# Swap by swap: an antibody against a DUF2283 protein

The target is a DUF2283 domain-containing protein from Amycolatopsis: MNYPRVRWDRSANAASIDLGESSGPRRGLPVEDGDGNVVAVLRFSPEGELVEVELLEADVQLPKIFRD

The starting binder is an antibody Fv: VH: EVQLVQSGAEVKKPGESLKISCKGSGYTFTDHWLGWVRQMPGKGLEWMGIIYPYVSKTRYSPSFQGQVTISADKSISTAYLQWSSLKASDTAMYYCARTDPFLDTLAFWGQGTLVTVSS VL: DIQMTQSPSSLSASVGDRVTITCRASQSIDEYLNWYQQKPGKAPKLLIYAASSLQSGVPSRFSGSGSGTDFTLTISSLQPEDFATYYCQQYDSNPLTFGQGTKVEVK

Predicted complex (target, then binder):
Amino acid sequence: MNYPRVRWDRSANAASIDLGESSGPRRGLPVEDGDGNVVAVLRFSPEGELVEVELLEADVQLPKIFRD
Amino acid sequence: EVQLVQSGAEVKKPGESLKISCKGSGYTFTDHWLGWVRQMPGKGLEWMGIIYPYVSKTRYSPSFQGQVTISADKSISTAYLQWSSLKASDTAMYYCARTDPFLDTLAFWGQGTLVTVSS
Amino acid sequence: DIQMTQSPSSLSASVGDRVTITCRASQSIDEYLNWYQQKPGKAPKLLIYAASSLQSGVPSRFSGSGSGTDFTLTISSLQPEDFATYYCQQYDSNPLTFGQGTKVEVK
Repeated sequence: MNYPRVRWDRSANAASIDLGESSGPRRGLPVEDGDGNVVAVLRFSPEGELVEVELLEADVQLPKIFRD
Repeated sequence: EVQLVQSGAEVKKPGESLKISCKGSGYTFTDHWLGWVRQMPGKGLEWMGIIYPYVSKTRYSPSFQGQVTISADKSISTAYLQWSSLKASDTAMYYCARTDPFLDTLAFWGQGTLVTVSS
Repeated sequence: DIQMTQSPSSLSASVGDRVTITCRASQSIDEYLNWYQQKPGKAPKLLIYAASSLQSGVPSRFSGSGSGTDFTLTISSLQPEDFATYYCQQYDSNPLTFGQGTKVEVK
């Protein structure tokens, strides 16, 4: 178990911060900036635990020390 | 098996609209970014843009911003590339391609859709 | 935007030849470079990712090297099925950009 874990899809300019396993289907909650752009998705287990944070603009959202 | 199956070849006239499709199967369509690549006759490959179908978030190459629309219908696992008014210079092969989150690259490609625009 | 320049634009070679294709990026892209093969009428096929990693199912006669700005694709002994066009592509940052291609033709 190596959480938290950062995964970066450079081709998509997107990243995931994995926080845990899910026992079933995850529920996604889109996060918008002040202009209405979706910039992240929070994902919750059926029990309500936050198991993943997706960053959809990784080049500005992900600190440089995680970008490799 | 991941598959991307594109709509058939199109012959159009300048000024007509067009919407071509890319249907994904063998994976959860909404979990992956899907991009479009243009190849003009006898020319190289050009990345046009990408979509995340879960929330329909798009990004365009600056060369294609405002020139085409990328969209998706997640209920039928299908992405689209659309022109409101075709030009002869839109004559090209168009590929859809999906990223691979483990390789960080466009590893899965559709078979291509040939679009011919001539008077 | 990161510009990718391939050299040569085309070359003629015989079966058995060692073929070397170069790709130069306009700024450092570390190792974030792919090589694709494309045959007429077919979609591109990924050969090499991360500059030097061989994709599954790709023959070992293909190899990639380099980092930063200068990259090389080598075919150690050209086979008849290797006559194709080869593209490099950076994925360090969006927009993704391709080299203009290198056509490898029968001599």

The site spans several target strands and their loops. Heavy CDR3 and the light chain meet target D9, R10 and S11, while heavy CDR2 covers a largely nonpolar patch of target G28, P30, V38, V41 and L56, bordered by R43, E54 and E57.

All structures and changes in binding here are predictions, not measurements. Antibody residues are marked heavy or light and numbered sequentially along each chain. Each mutant is built on and compared with the current lead, the best design so far.

## Light Y91V/D92L

What do two aliphatic side chains do in light CDR3? They are predicted to diminish binding. Light D92 makes a salt bridge and a backbone hydrogen bond to target R10, and leucine keeps neither. Light 91 only grazes target R10 and S11, before and after. Elsewhere, light N94 loses its hydrogen bond to target S11. Either swap could be responsible.

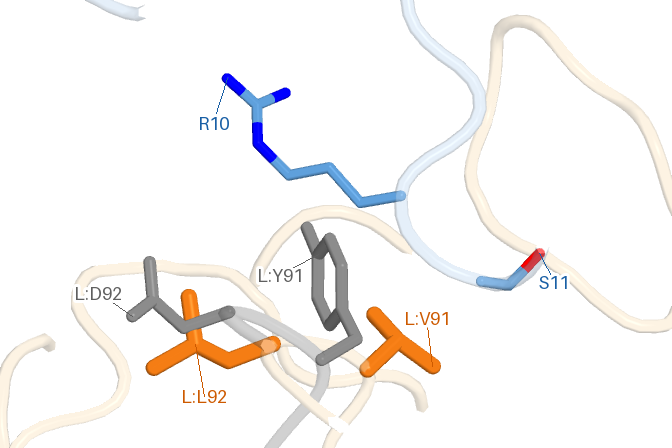
Light Y91V/D92L beside target R10 and S11, with old side chains gray, new ones orange and target residues blue. Dashes in these pictures mark polar contacts in a single prediction; some don't hold up in repeat predictions, and the text doesn't count them.

## Light D92Q

How about glutamine alone at light 92? This is predicted to boost binding, and it becomes the current lead. Glutamine also gives up the bonds to target R10, but heavy D104 now forms a salt bridge with that arginine. R10 may be better served by this new partner.

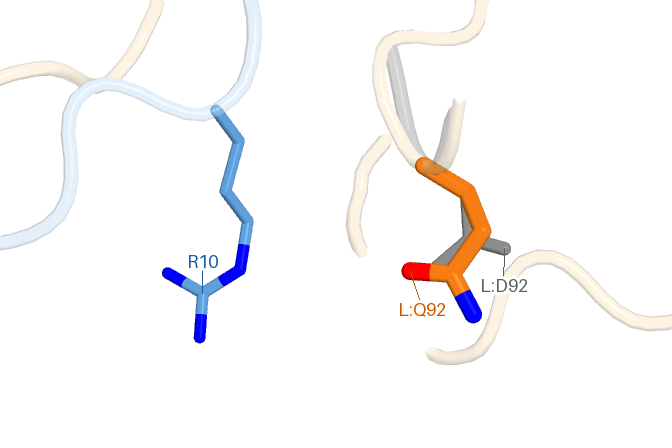
Light D92Q beside target R10.

## Heavy K57V/D104F

Can hydrophobic residues replace these two charges? The pair is predicted to diminish binding sharply. Heavy K57 pairs with target E57, hydrogen-bonds to the V38 backbone and lies against L56, while heavy D104 pairs with target R10. Neither replacement can form a salt bridge, a plausible cause, although the mutant cannot be placed reliably on the target.

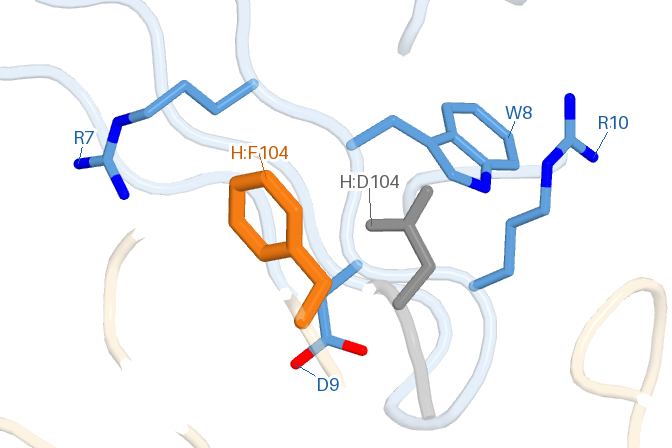
Heavy D104F near target R7, W8, D9 and R10.

## Heavy Y54I

What if isoleucine takes this tyrosine's place in heavy CDR2? Predicted binding diminishes greatly. Isoleucine still touches target G28 and V41 but lacks the hydrogen bond to the G28 backbone, and heavy W33 loses contact with target A14 and L56. New salt bridges elsewhere do not compensate. A flat ring may fit over the glycine better than a branched chain.

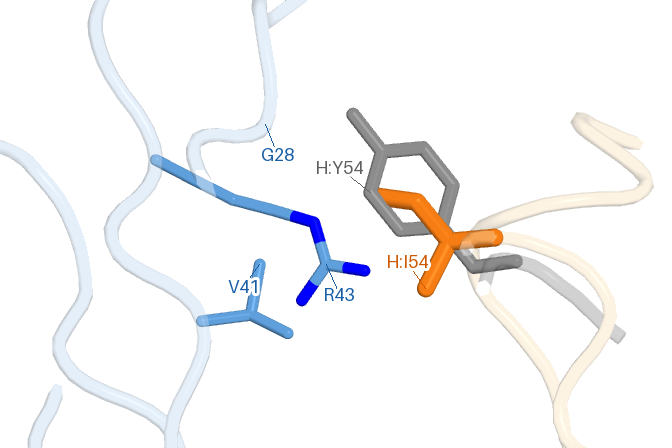
Heavy Y54I with target G28, V41 and R43.

## Heavy D31Y/T99R/P101R

How does a tyrosine in heavy CDR1 fare with two arginines in CDR3? Together they are predicted to diminish binding severely. In the current lead, heavy D31 skims target R26 and R43, heavy T99 hydrogen-bonds to target D9, and heavy P101 rests against that aspartate. The mutant's position is uncertain, so crowding by the long arginines is only a guess.

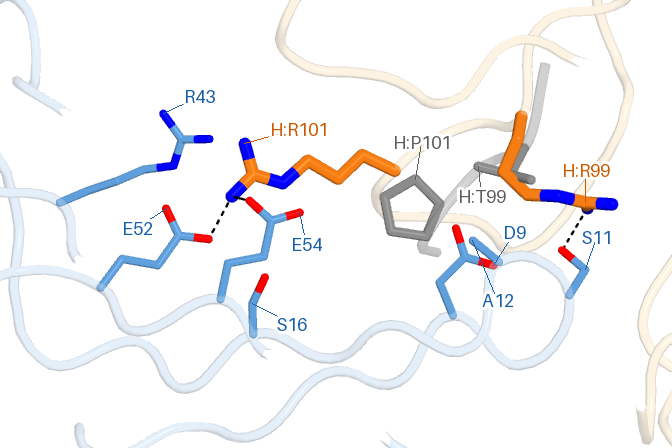
Heavy T99R/P101R among target residues including D9, S11, R43 and E54.

## Heavy K57A/D104N

What about neutralizing these positions with alanine and asparagine? This is predicted to diminish binding by a wide margin, and no dependable complex emerges. Asparagine keeps roughly the shape of aspartate and alanine adds no bulk, so the missing charges opposite target E57 and R10 are likelier causes than crowding. Their separate costs are unknown.

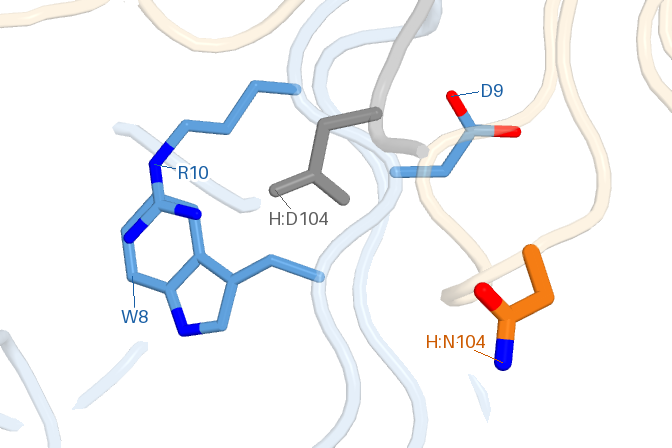
Heavy D104N, overlaid on the current lead's pose, near target W8, D9 and R10.

## Heavy Y52R/Y54W/P101K

What follows from two positive charges and a larger ring? The combination is predicted to diminish binding steeply, leaving the new contacts unresolved. Heavy Y52 normally hydrogen-bonds to target R43 and E54 and leans on L56, a job arginine may do poorly. The swaps facing target G28 and D9 could also contribute.

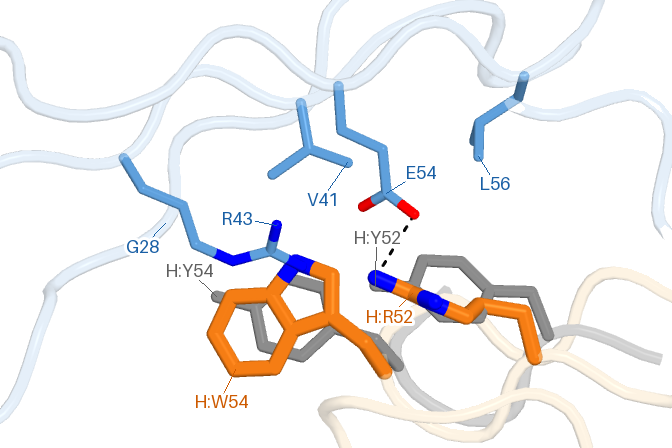
Heavy Y52R/Y54W with target G28, V41, R43, E54 and L56.

## Heavy T99G

What happens when heavy 99 loses its side chain? The swap is predicted to diminish binding strongly. Threonine hydrogen-bonds to target D9 and touches S11, whereas glycine makes no lasting contact. The salt bridge from heavy D104 to target R10 also disappears, suggesting that flexible glycine lets heavy CDR3 shift.

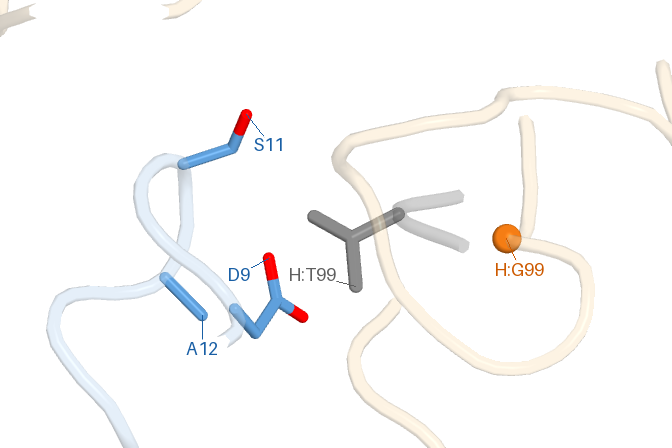
Heavy T99G beside target D9, S11 and A12.

## Heavy P101I/D104I and light Y32F

Does a more hydrophobic surface suit this site? These swaps are predicted to diminish binding drastically. They remove the heavy D104 carboxylate and light Y32 hydroxyl that engage target R10, along with the proline against target D9. R10 may be left short of polar partners, but the modelled complex is too uncertain to tell.

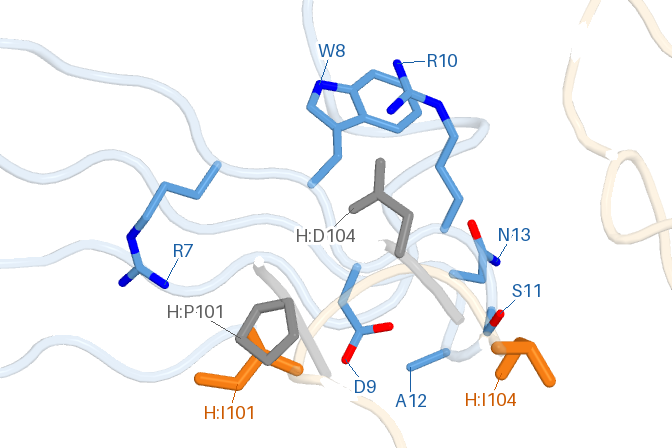
Heavy P101I/D104I, overlaid on the current lead's pose, along target R7 through N13.

## Heavy Y54F/F102E/T105A

What comes of removing a hydroxyl in heavy CDR2 while changing two CDR3 residues? The mutant is predicted to boost binding, and all three swaps carry forward. Heavy F54 stays against target G28 and V41 without the hydrogen bond; set beside isoleucine, this suggests the ring is what matters.

Heavy 102 has no persistent contact before or after, and heavy 105 gives up a faint one with target S11. Salt bridges form from heavy D31 to target R43 and heavy R59 to target E57, while heavy T99 lets go of target D9 and S11. No single swap can claim the gain.

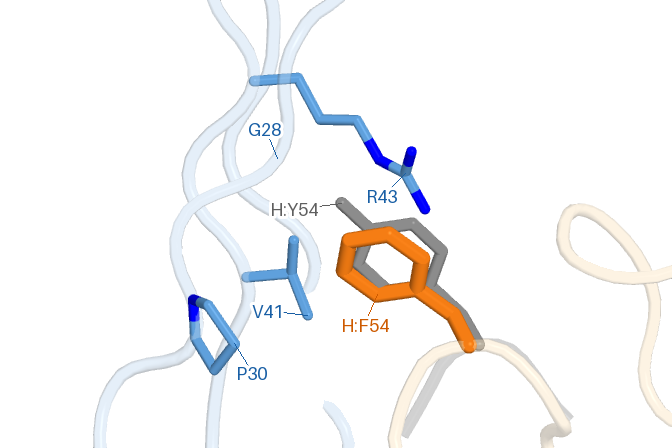
Heavy Y54F with target G28, P30, V41 and R43.

## Light Y32V

Can valine stand in for tyrosine in light CDR1? It is predicted to diminish binding greatly. Light Y32 lies against target R10 and hydrogen-bonds to it, while valine hardly reaches it. The arginine probably benefits from both the broad ring and its polar tip.

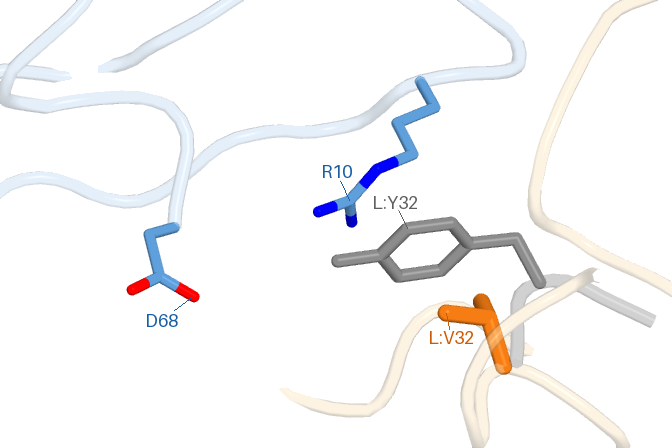
Light Y32V near target R10 and D68.

## Light Y91N/L96Y

What if light CDR3 loses one tyrosine and gains another? Predicted binding diminishes sharply. Light Y91 rests on target R10 in the current lead, and asparagine only brushes it. Light Y96 keeps leucine's contact with target S11 and adds a hydrogen bond to the R10 backbone, but heavy D104 and light N94 lose hydrogen bonds to S11. The new bond apparently cannot repay the disruption.

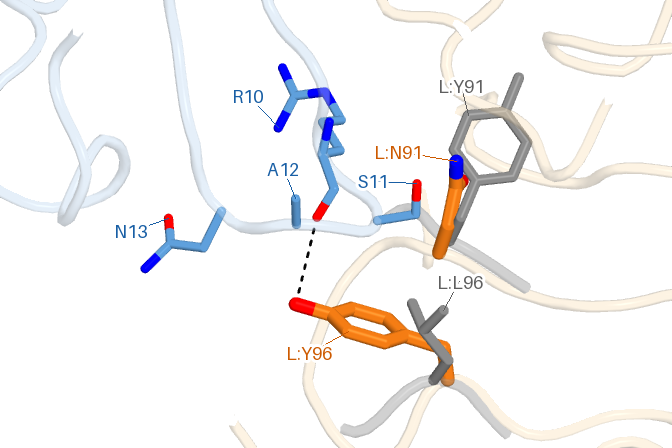
Light Y91N/L96Y along target R10 through N13.

## Heavy P101K and light N94L

How does a swap in each CDR3 fare? This pair is predicted to boost binding and joins the current lead. Light 94 trades a hydrogen bond to the target S11 backbone for close packing with that residue. Heavy P101 has no stable contact by now, whereas lysine reaches target R7, despite the like charges of R7 and R26. Heavy E102 also gains a salt bridge to target R5. The added contacts may outweigh the repulsion, though neither swap is tested alone.

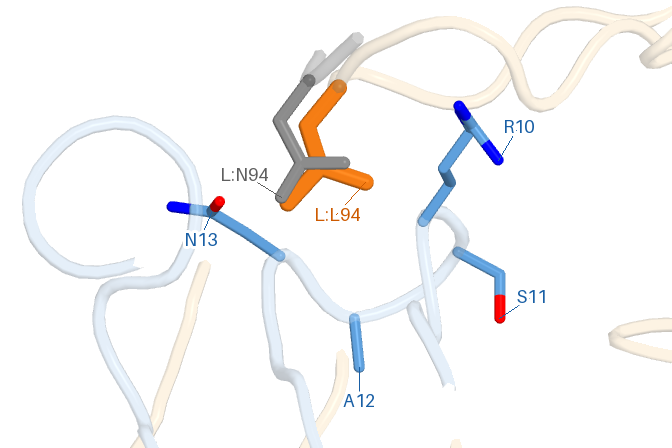
Light N94L along target R10 through N13.

## Heavy R59Q and light L94E

What does a shift toward negative charge do here? It is predicted to diminish binding severely. Glutamine keeps the hydrogen bond from heavy 59 to the target A12 backbone but loses arginine's bond to L56 and salt bridge to E57. Light E94 only skirts target S11, where leucine sits snugly. Reach, charge and packing may all contribute.

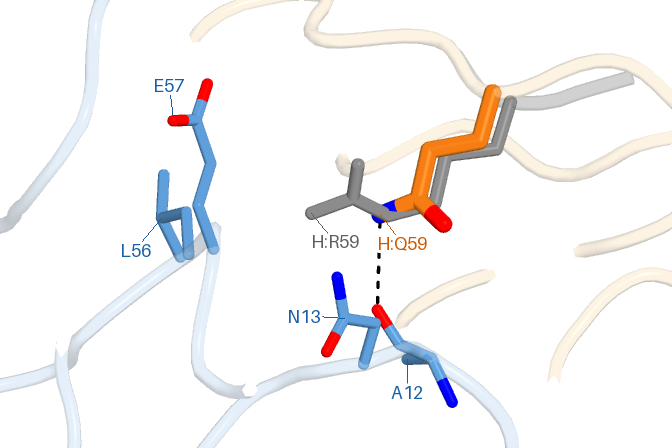
Heavy R59Q with target A12, N13, L56 and E57.

## Heavy I50R/F54I and light L94M

What happens when three nonpolar positions change together? The mutant is predicted to diminish binding drastically, and its placement is unreliable. Arginine puts a long, charged chain where heavy I50 meets the small target A12, and methionine replaces the leucine against target S11. Isoleucine at heavy 54 is a suspect too, given its earlier result alone.

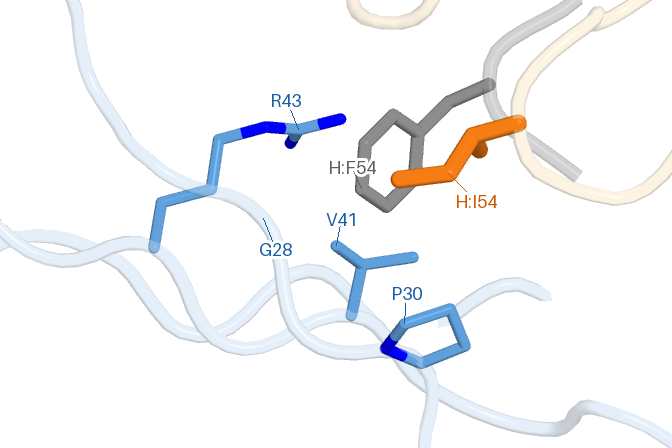
Heavy F54I with target G28, P30, V41 and R43.

## Heavy I50T and light L96F

What about shrinking one side chain and enlarging another? The pair is predicted to diminish binding strongly. Threonine loses isoleucine's contact with target A12. Light F96 touches target S11 as leucine does, but light Y91 no longer does. An uncovered alanine or a crowded serine could explain the drop.

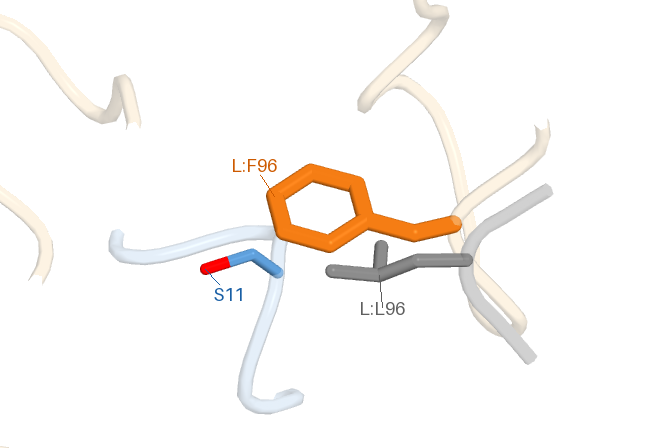
Light L96F beside target S11.

## Heavy T30D/K57E

Do extra acids suit this arginine-rich site? These two are predicted to diminish binding steeply. Heavy 30 loses its backbone hydrogen bond to target R43. Heavy 57 loses its hold on target V38 and L56 and now faces target E57 with a like charge, probably turning attraction into repulsion.

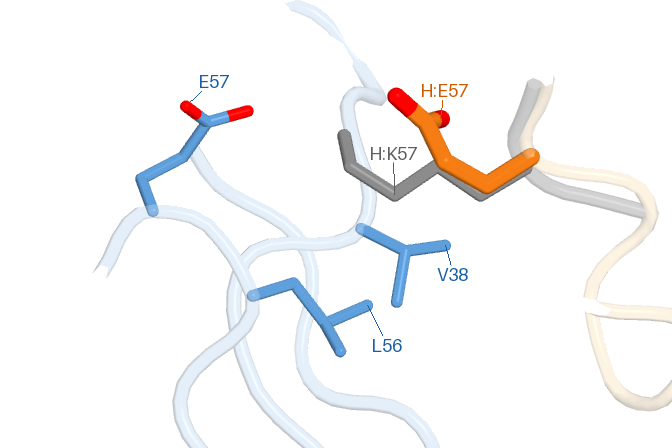
Heavy K57E with target V38, L56 and E57.

## The resulting design

The best design carries heavy Y54F/P101K/F102E/T105A and light D92Q/N94L, which together are predicted to boost binding greatly over the start: VH: EVQLVQSGAEVKKPGESLKISCKGSGYTFTDHWLGWVRQMPGKGLEWMGIIYPFVSKTRYSPSFQGQVTISADKSISTAYLQWSSLKASDTAMYYCARTDKELDALAFWGQGTLVTVSS VL: DIQMTQSPSSLSASVGDRVTITCRASQSIDEYLNWYQQKPGKAPKLLIYAASSLQSGVPSRFSGSGSGTDFTLTISSLQPEDFATYYCQQYQSLPLTFGQGTKVEVK

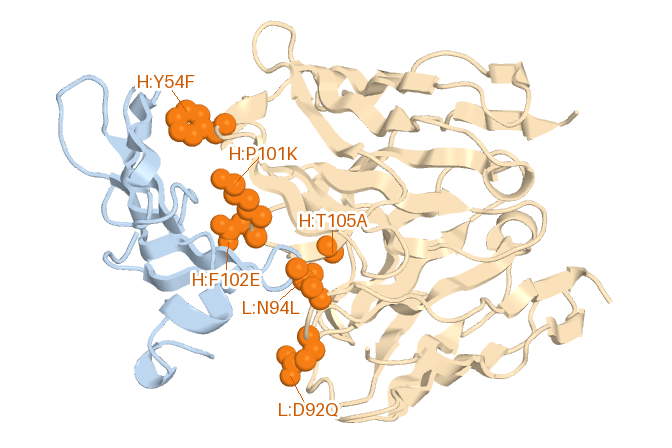
The final complex, with the target pale blue, the binder pale orange and side chains that differ from the start as orange spheres.

## What this target wants

Around the target's R10 to A12 loop, the predictions favor polar partners surrounded by close packing. Tyrosine at light 32 holds target R10, and aspartate at heavy 104 hydrogen-bonds to the loop. Light Y91, L94 and L96 enclose target S11, while heavy W33 and I50 cover target A12.

Across the strands, they favor a phenyl ring at heavy 54, tyrosine at heavy 52, and long positive side chains at heavy 57 and 59 facing target E57. Acids suit heavy 31, near target R26 and R43, and heavy 102, near target R5.

They disfavor branched aliphatic replacements for the rings at heavy 54 and light 32, and glycine at heavy 99. With less certainty, because the swaps come in groups, they also argue against removing the charges at heavy 57, 59 and 104 or making heavy 50 polar.